Tuning a nanobody against Bifidobacterium Soj

A phenylalanine sits just short of the C-terminus of Soj, the chromosome-partitioning ATPase from Bifidobacterium. The site around it takes in that terminal helix, the neighboring strands and loops, and the N-terminal tail. Every structure and binding outcome here is computed, and none is measured.

Target: MNTNTKTVAFVNLKGGVGKTTSAIGTAEALTRLGRTVTVRDADPSGAATLWAHKAESAGRPLPFGVEVVNRFTVAAPAEEEWVLIDTPPLQTDLVEAAVDAADLVLLVTTTGPIDLERMLETIRQINKPSSVLLTQTRYGTRSLRHAEEFLAENGLARCQETIPYKEAMRLASDEGRFPSASGYGLIARELSDAFAA

Starting nanobody: EVQLVESGGGLVQPGGSLRLSCTTSTSINTFFVLGWYRQAPGKQRELVASIIGGRRIYYADSMKGRFTISRDNARNTVFLEMNNLTTEDTAVYYCNAVTAGLVSNKKDYWGQGTQVTVSS

Numbering runs sequentially along each chain, with no antibody scheme. That phenylalanine is target Phe195, and at the start it touches binder Phe32 in CDR1 and Ile52 in CDR2. CDR2 also meets target Asp103 and the N-terminal tail, while CDR3 lies along target Ser131 and Arg158 to Gln160. Mutations are always in the binder, and each round builds on the best design so far, the incumbent.

Round one is Phe31Asp/Leu102Met, and predicted affinity sinks far below the incumbent's. In CDR1, Phe31 only grazes target Pro129. In CDR3, Leu102 rests against target Cys159 and Glu190 and makes a backbone hydrogen bond with Arg158. The variant cannot be placed reliably, so there are no new contacts to explain the drop.

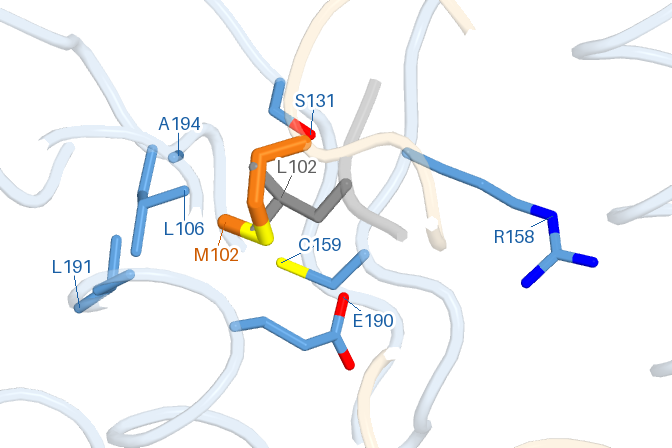
Leu102Met near target Arg158, Cys159 and Glu190, with the old side chain gray, the new one orange and target residues blue. Here and below, any dashes link polar atoms that lie close in one sampled model; the description keeps to bonds found in a majority of the models.

Round two, Val103Arg/Lys107Gln in CDR3, ranks higher than the incumbent for predicted binding. Arginine keeps valine's contacts with target Gln160 and Glu190 and adds a salt bridge to Asp193. Position 107 has no lasting contact either way. A long, positive side chain beside an acidic helix face is the likelier explanation, though it isn't tested alone. Both mutations carry forward.

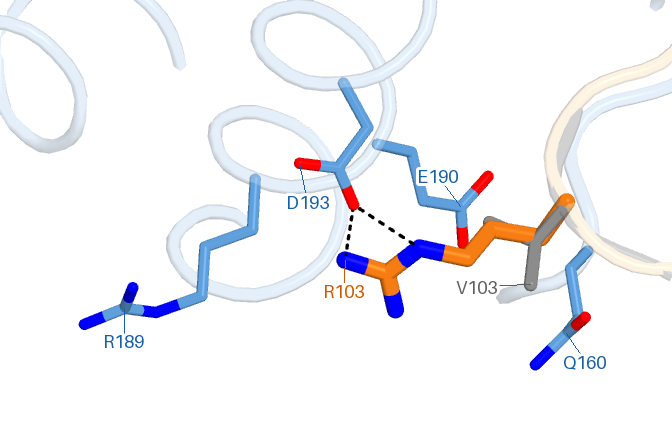
Val103Arg with target Gln160, Glu190 and Asp193.

Round three brings Asn29Lys/Gly53Asp/Ser104Ile, which the calculations say disfavors complex formation. Lys29 still touches target Asn127 but loses asparagine's hydrogen bond. Asp53 puts a negative charge beside target Asp103, which glycine merely brushed. Ile104 gives up serine's hydrogen bonds to Gln160 and bonds to the Arg158 backbone, as Leu102 stops doing so. Binder Ala100 also loses its backbone bond to target Ser131. Any of these could contribute.

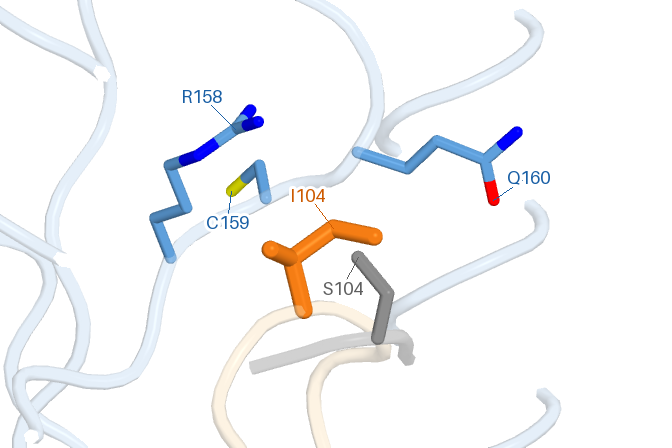
Ser104Ile with target Arg158, Cys159 and Gln160, the old binder overlaid on the new pose.

Round four is Thr30Val in CDR1, and according to the prediction it makes the binder better at holding the target. Threonine skims target Lys128 and Pro129, and valine extends that light touch to Ile126 and Asn127. Trading a hydroxyl for a methyl may suit a spot near proline, but such faint contacts don't really explain the gain. Val30 joins the incumbent.

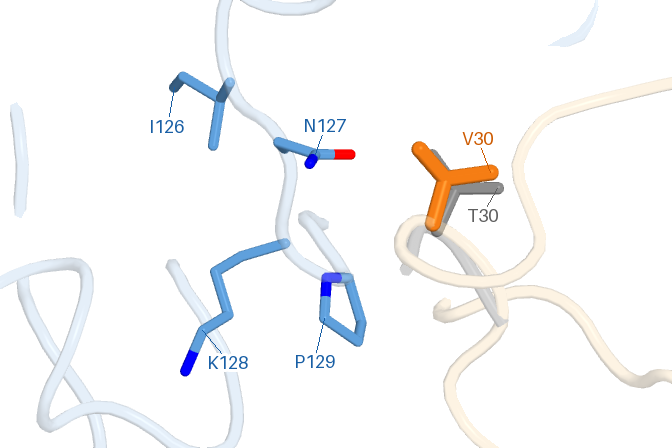
Thr30Val beside target Ile126 through Pro129.

In round five, with Ile52Phe/Ser104Pro, affinity is expected to fall far below the incumbent's. Ile52 sits against target Phe195 and Ala197, whereas the larger phenylalanine hardly reaches them. Pro104 still touches Gln160, but proline has neither a hydroxyl nor a backbone NH, and the hydrogen bonds disappear. The Ala100 bond to Ser131 goes too, suggesting a wider disturbance of CDR3.

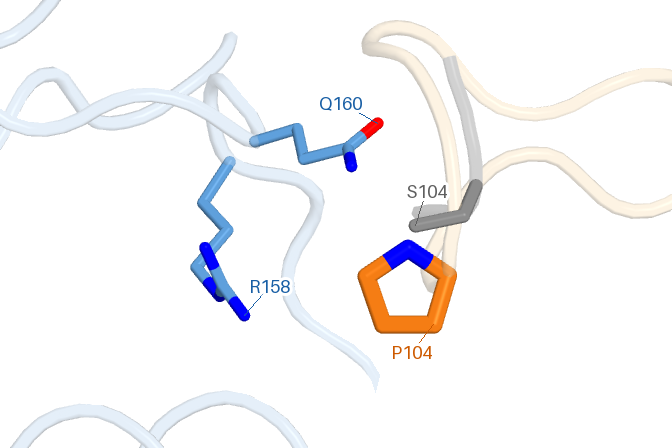
Ser104Pro with target Arg158 and Gln160.

Round six, Phe32Tyr/Arg56Lys, ranks far lower for modelled binding. Phe32 occupies a hydrophobic patch formed by target Leu104, Pro129, Ala194 and Phe195. Tyrosine keeps only Phe195 of these and meets Asp103 as the pose shifts, perhaps because its hydroxyl is unwelcome in the patch. In CDR2, Lys56 just touches target Thr3, losing arginine's hydrogen bonds to the Thr3 and Asn4 backbone.

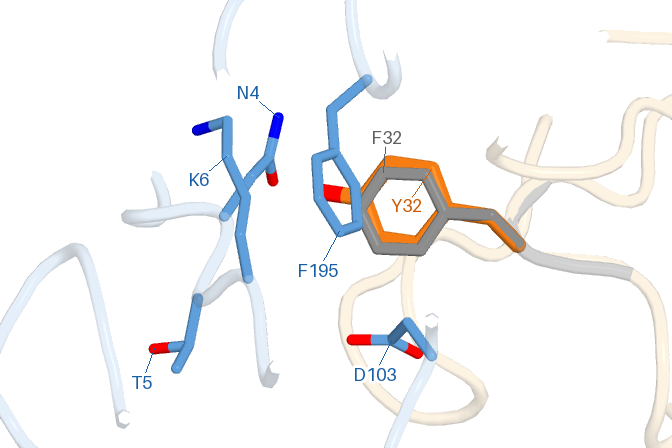
Phe32Tyr with target Lys6, Asp103 and Phe195, the old binder overlaid on the new pose.

Round seven's Gly101Phe/Arg103Lys is calculated to strongly disfavor the complex. Gly101 in CDR3 has little contact, while phenylalanine reaches target Leu104, Leu191 and Ala194. That sounds attractive, but neighboring Ala100 loses Pro129 and its bond to Ser131, as though the ring displaces the loop. Lys103 keeps the charge yet loses Glu190 and only grazes Gln160.

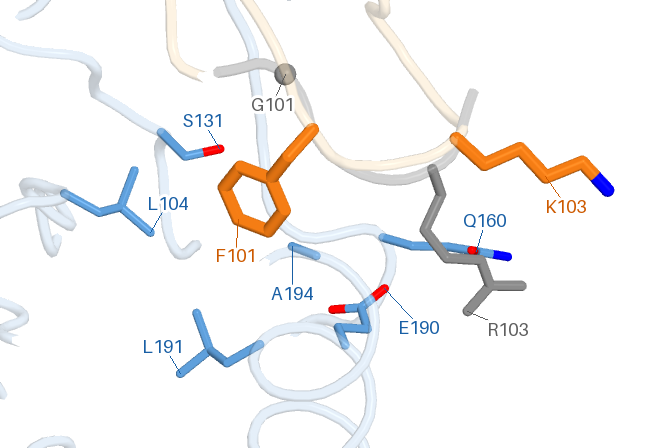
Gly101Phe/Arg103Lys with target Leu104, Gln160, Glu190, Leu191 and Ala194, the old binder overlaid on the new pose.

Round eight is Arg56Lys/Gly101Leu, predicted to make the binder much worse at holding Soj. Lys56 loses the backbone hydrogen bonds and remains near the like-charged target Lys6. Leu101 contacts target Leu104, Ser131, Glu190 and Ala194, but Ala100 loses the same contacts as in round seven, and Leu102 leaves Cys159. The repetition suggests glycine lets the loop lie close, although neither replacement is tested alone.

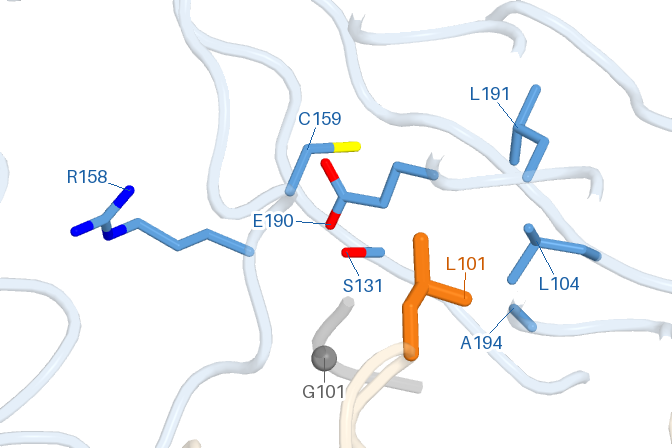
Gly101Leu with target Leu104, Ser131, Glu190 and Ala194.

Round nine combines Arg56Lys/Arg103Pro/Asn105Ser, and computed affinity drops far below the incumbent's. Lys56 touches target Asn4, again without hydrogen bonding and again near Lys6. Pro103 scarcely meets Gln160 and Glu190, where arginine made firm contact. In CDR3, Ser105 retains a hydrogen bond to target Arg158, now through the target's backbone, and adds contact with Ala157. Ala100 loses its Ser131 bond once more, possibly because proline reshapes the loop.

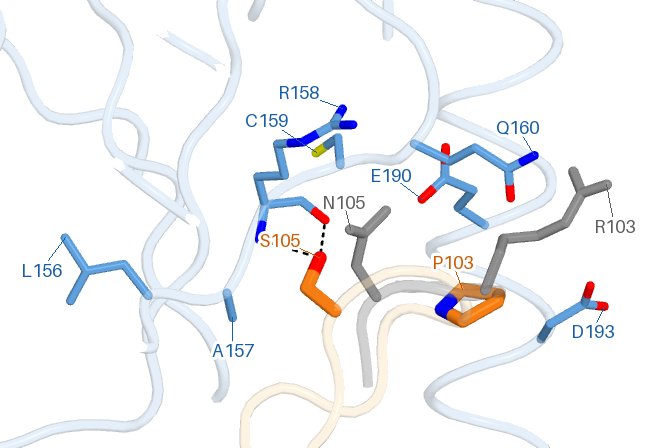
Arg103Pro/Asn105Ser with target Ala157, Arg158, Gln160 and Glu190.

Round ten, Ala100Met alone, ranks far below the incumbent for predicted binding. Alanine nestles against target Pro129 and Ser130 and makes the backbone bond to Ser131. Methionine trades all that for Leu104, Leu191 and Ala194. The pose shifts, binder Phe32 loses Pro129, and binder Ser27 and Asn29 let go of Asn127, with Asn29 finding new partners nearby. The extra bulk apparently costs more than its hydrophobic contacts return.

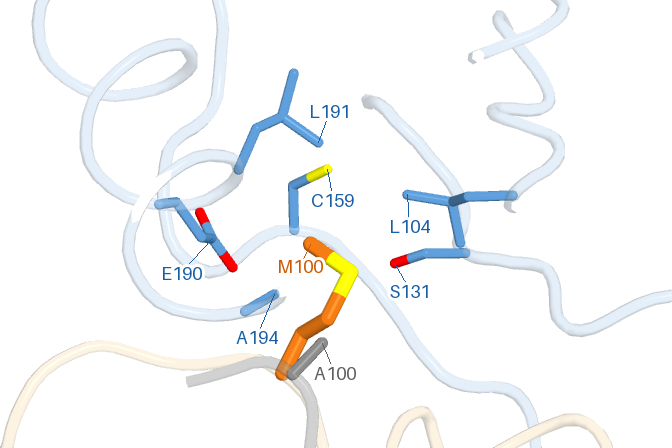
Ala100Met with target Leu104, Ser131, Leu191 and Ala194, the old binder overlaid on the new pose.

Round eleven is Phe32Met/Arg55Glu, which in the calculations disfavors binding. Methionine preserves phenylalanine's contacts across the hydrophobic patch. In CDR2, however, Arg55's salt bridge to target Asp103 vanishes, and glutamate finds no stable partner. Reversing the charge next to an aspartate is the more plausible culprit.

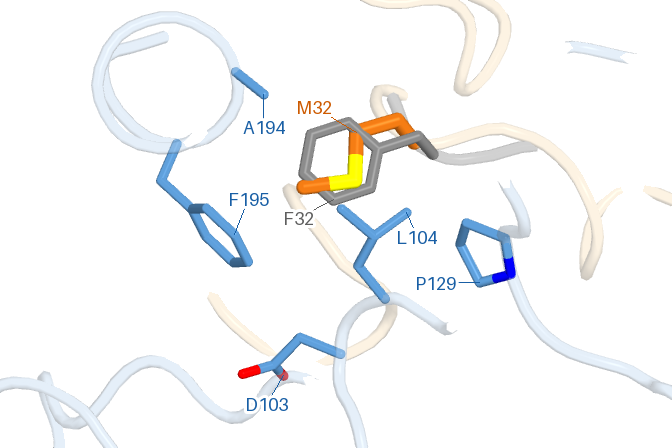
Phe32Met with target Leu104, Pro129, Ala194 and Phe195.

Round twelve, Phe32Tyr/Gly53Arg, is predicted to leave the binder far worse at holding the target. Phe32 starts in its hydrophobic patch and Gly53 at the edge of target Asp103. Arginine might seem a good match for that acid, but no trustworthy pose emerges, so contacts can't say which mutation hurts.

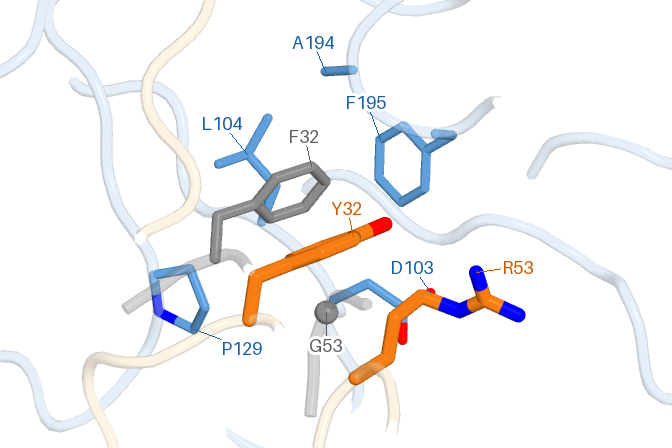
Phe32Tyr/Gly53Arg with target Asp103, Leu104, Pro129 and Phe195.

In round thirteen, with Arg55Lys alone, predicted affinity stays about level with the incumbent's. Lysine keeps the salt bridge to target Asp103 and adds a hydrogen bond to the Thr5 backbone. Meanwhile, binder Arg56 swaps its bond to Asn4 for one to Phe195, and Ala100 loses contact with Pro129. Either positive residue seems to serve, and the incumbent is unchanged.

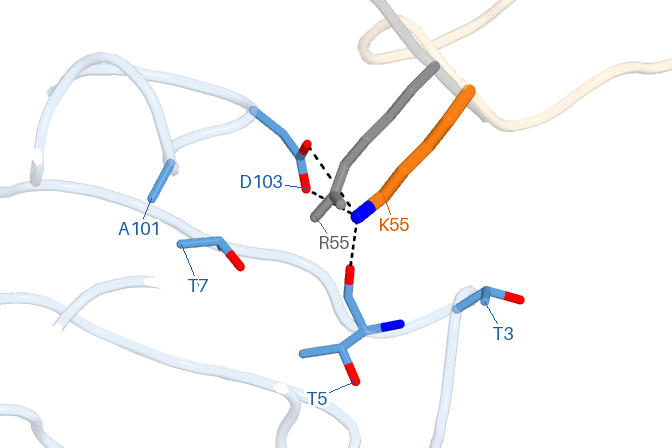
Arg55Lys with target Thr5, Thr7 and Asp103.

Round fourteen, Phe32Leu/Arg55Lys/Arg56Asn, ranks above the incumbent for computed binding. Leu32 keeps target Pro129 and Phe195 while giving up Leu104 and Ala194. Lys55 bridges to Asp103 and hydrogen bonds to Thr7 and the Thr5 backbone. Asn56 touches Asn4 and also bonds to the Thr5 backbone, without arginine's positive charge beside Lys6. Since Lys55 alone is neutral, the gain presumably involves Leu32, Asn56 or the combination. All three carry forward.

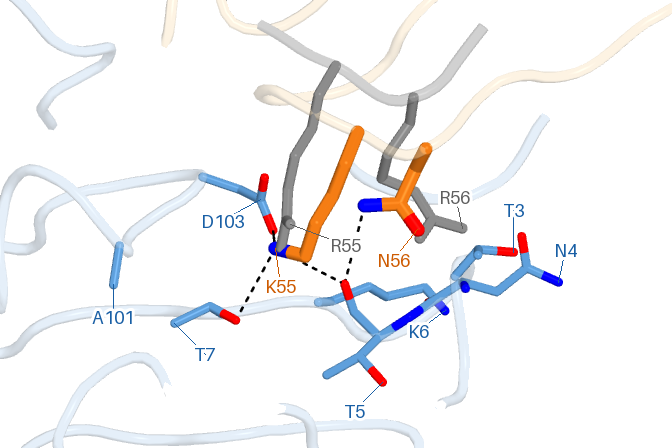
Arg55Lys/Arg56Asn with target Asn4, Thr5, Lys6, Thr7 and Asp103.

Round fifteen is Ile52Ser/Asn56Thr, and the calculations indicate that it strongly disfavors the complex. Ser52 still touches target Phe195 and gains a hydrogen bond to its backbone, but offers much less hydrophobic surface than isoleucine. Thr56 keeps contact with Asn4 and loses the bond to Thr5. Either loss could outweigh the new bond.

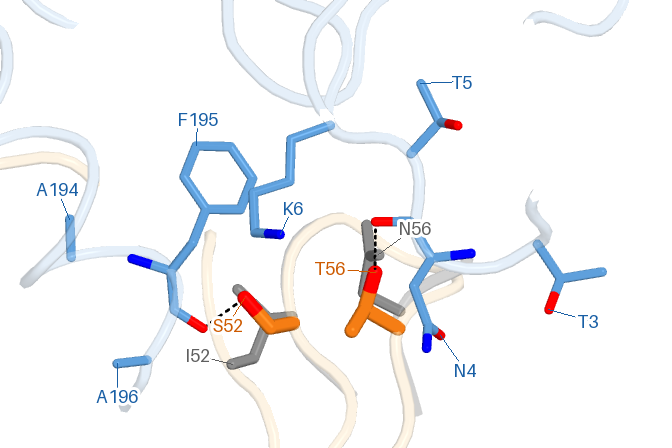
Ile52Ser/Asn56Thr with target Asn4, Thr5 and Phe195.

The best design overall is the one from round fourteen, carrying Thr30Val/Phe32Leu/Arg55Lys/Arg56Asn/Val103Arg/Lys107Gln. Its predicted binding is far better than the starting nanobody's, and its interface is modelled with confidence.

Final nanobody: EVQLVESGGGLVQPGGSLRLSCTTSTSINVFLVLGWYRQAPGKQRELVASIIGGKNIYYADSMKGRFTISRDNARNTVFLEMNNLTTEDTAVYYCNAVTAGLRSNKQDYWGQGTQVTVSS

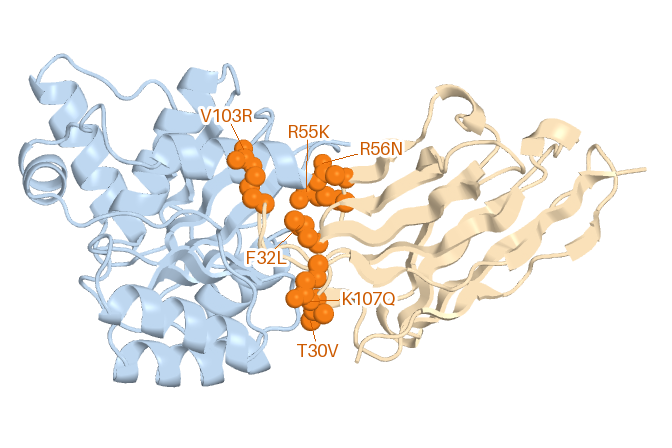
The whole final complex, with the target pale blue, the binder pale orange and side chains that differ from the start as orange spheres.

So what does Soj want from a binder? Around target Phe195 and Pro129, the predictions favor moderately sized hydrophobic side chains, here Leu32 and Ile52. They favor a positive residue at binder position 55 for target Asp103, and the best design pairs it with a neutral hydrogen-bonding Asn56 near target Lys6. In CDR1, Val30 is preferred to threonine, beside Ser27 and Asn29, which hold target Asn127.

In CDR3, the predictions favor small residues at 100 and 101, with the backbone bond to target Ser131 intact. Leu102 and Asn105 meet Arg158, Arg103 reaches the acidic helix at Glu190 and Asp193, and Ser104 hydrogen bonds to Gln160.

The clearest thing to avoid is bulk at 100. With less certainty, since they come from combined mutations, the predictions also argue against bulk at 101, proline at 103 or 104, tyrosine at 32, phenylalanine or serine at 52, a charge at 53, an acid at 55 and lysine at 56. New hydrophobic contacts don't appear to pay here when they cost CDR3 its backbone hold on the target.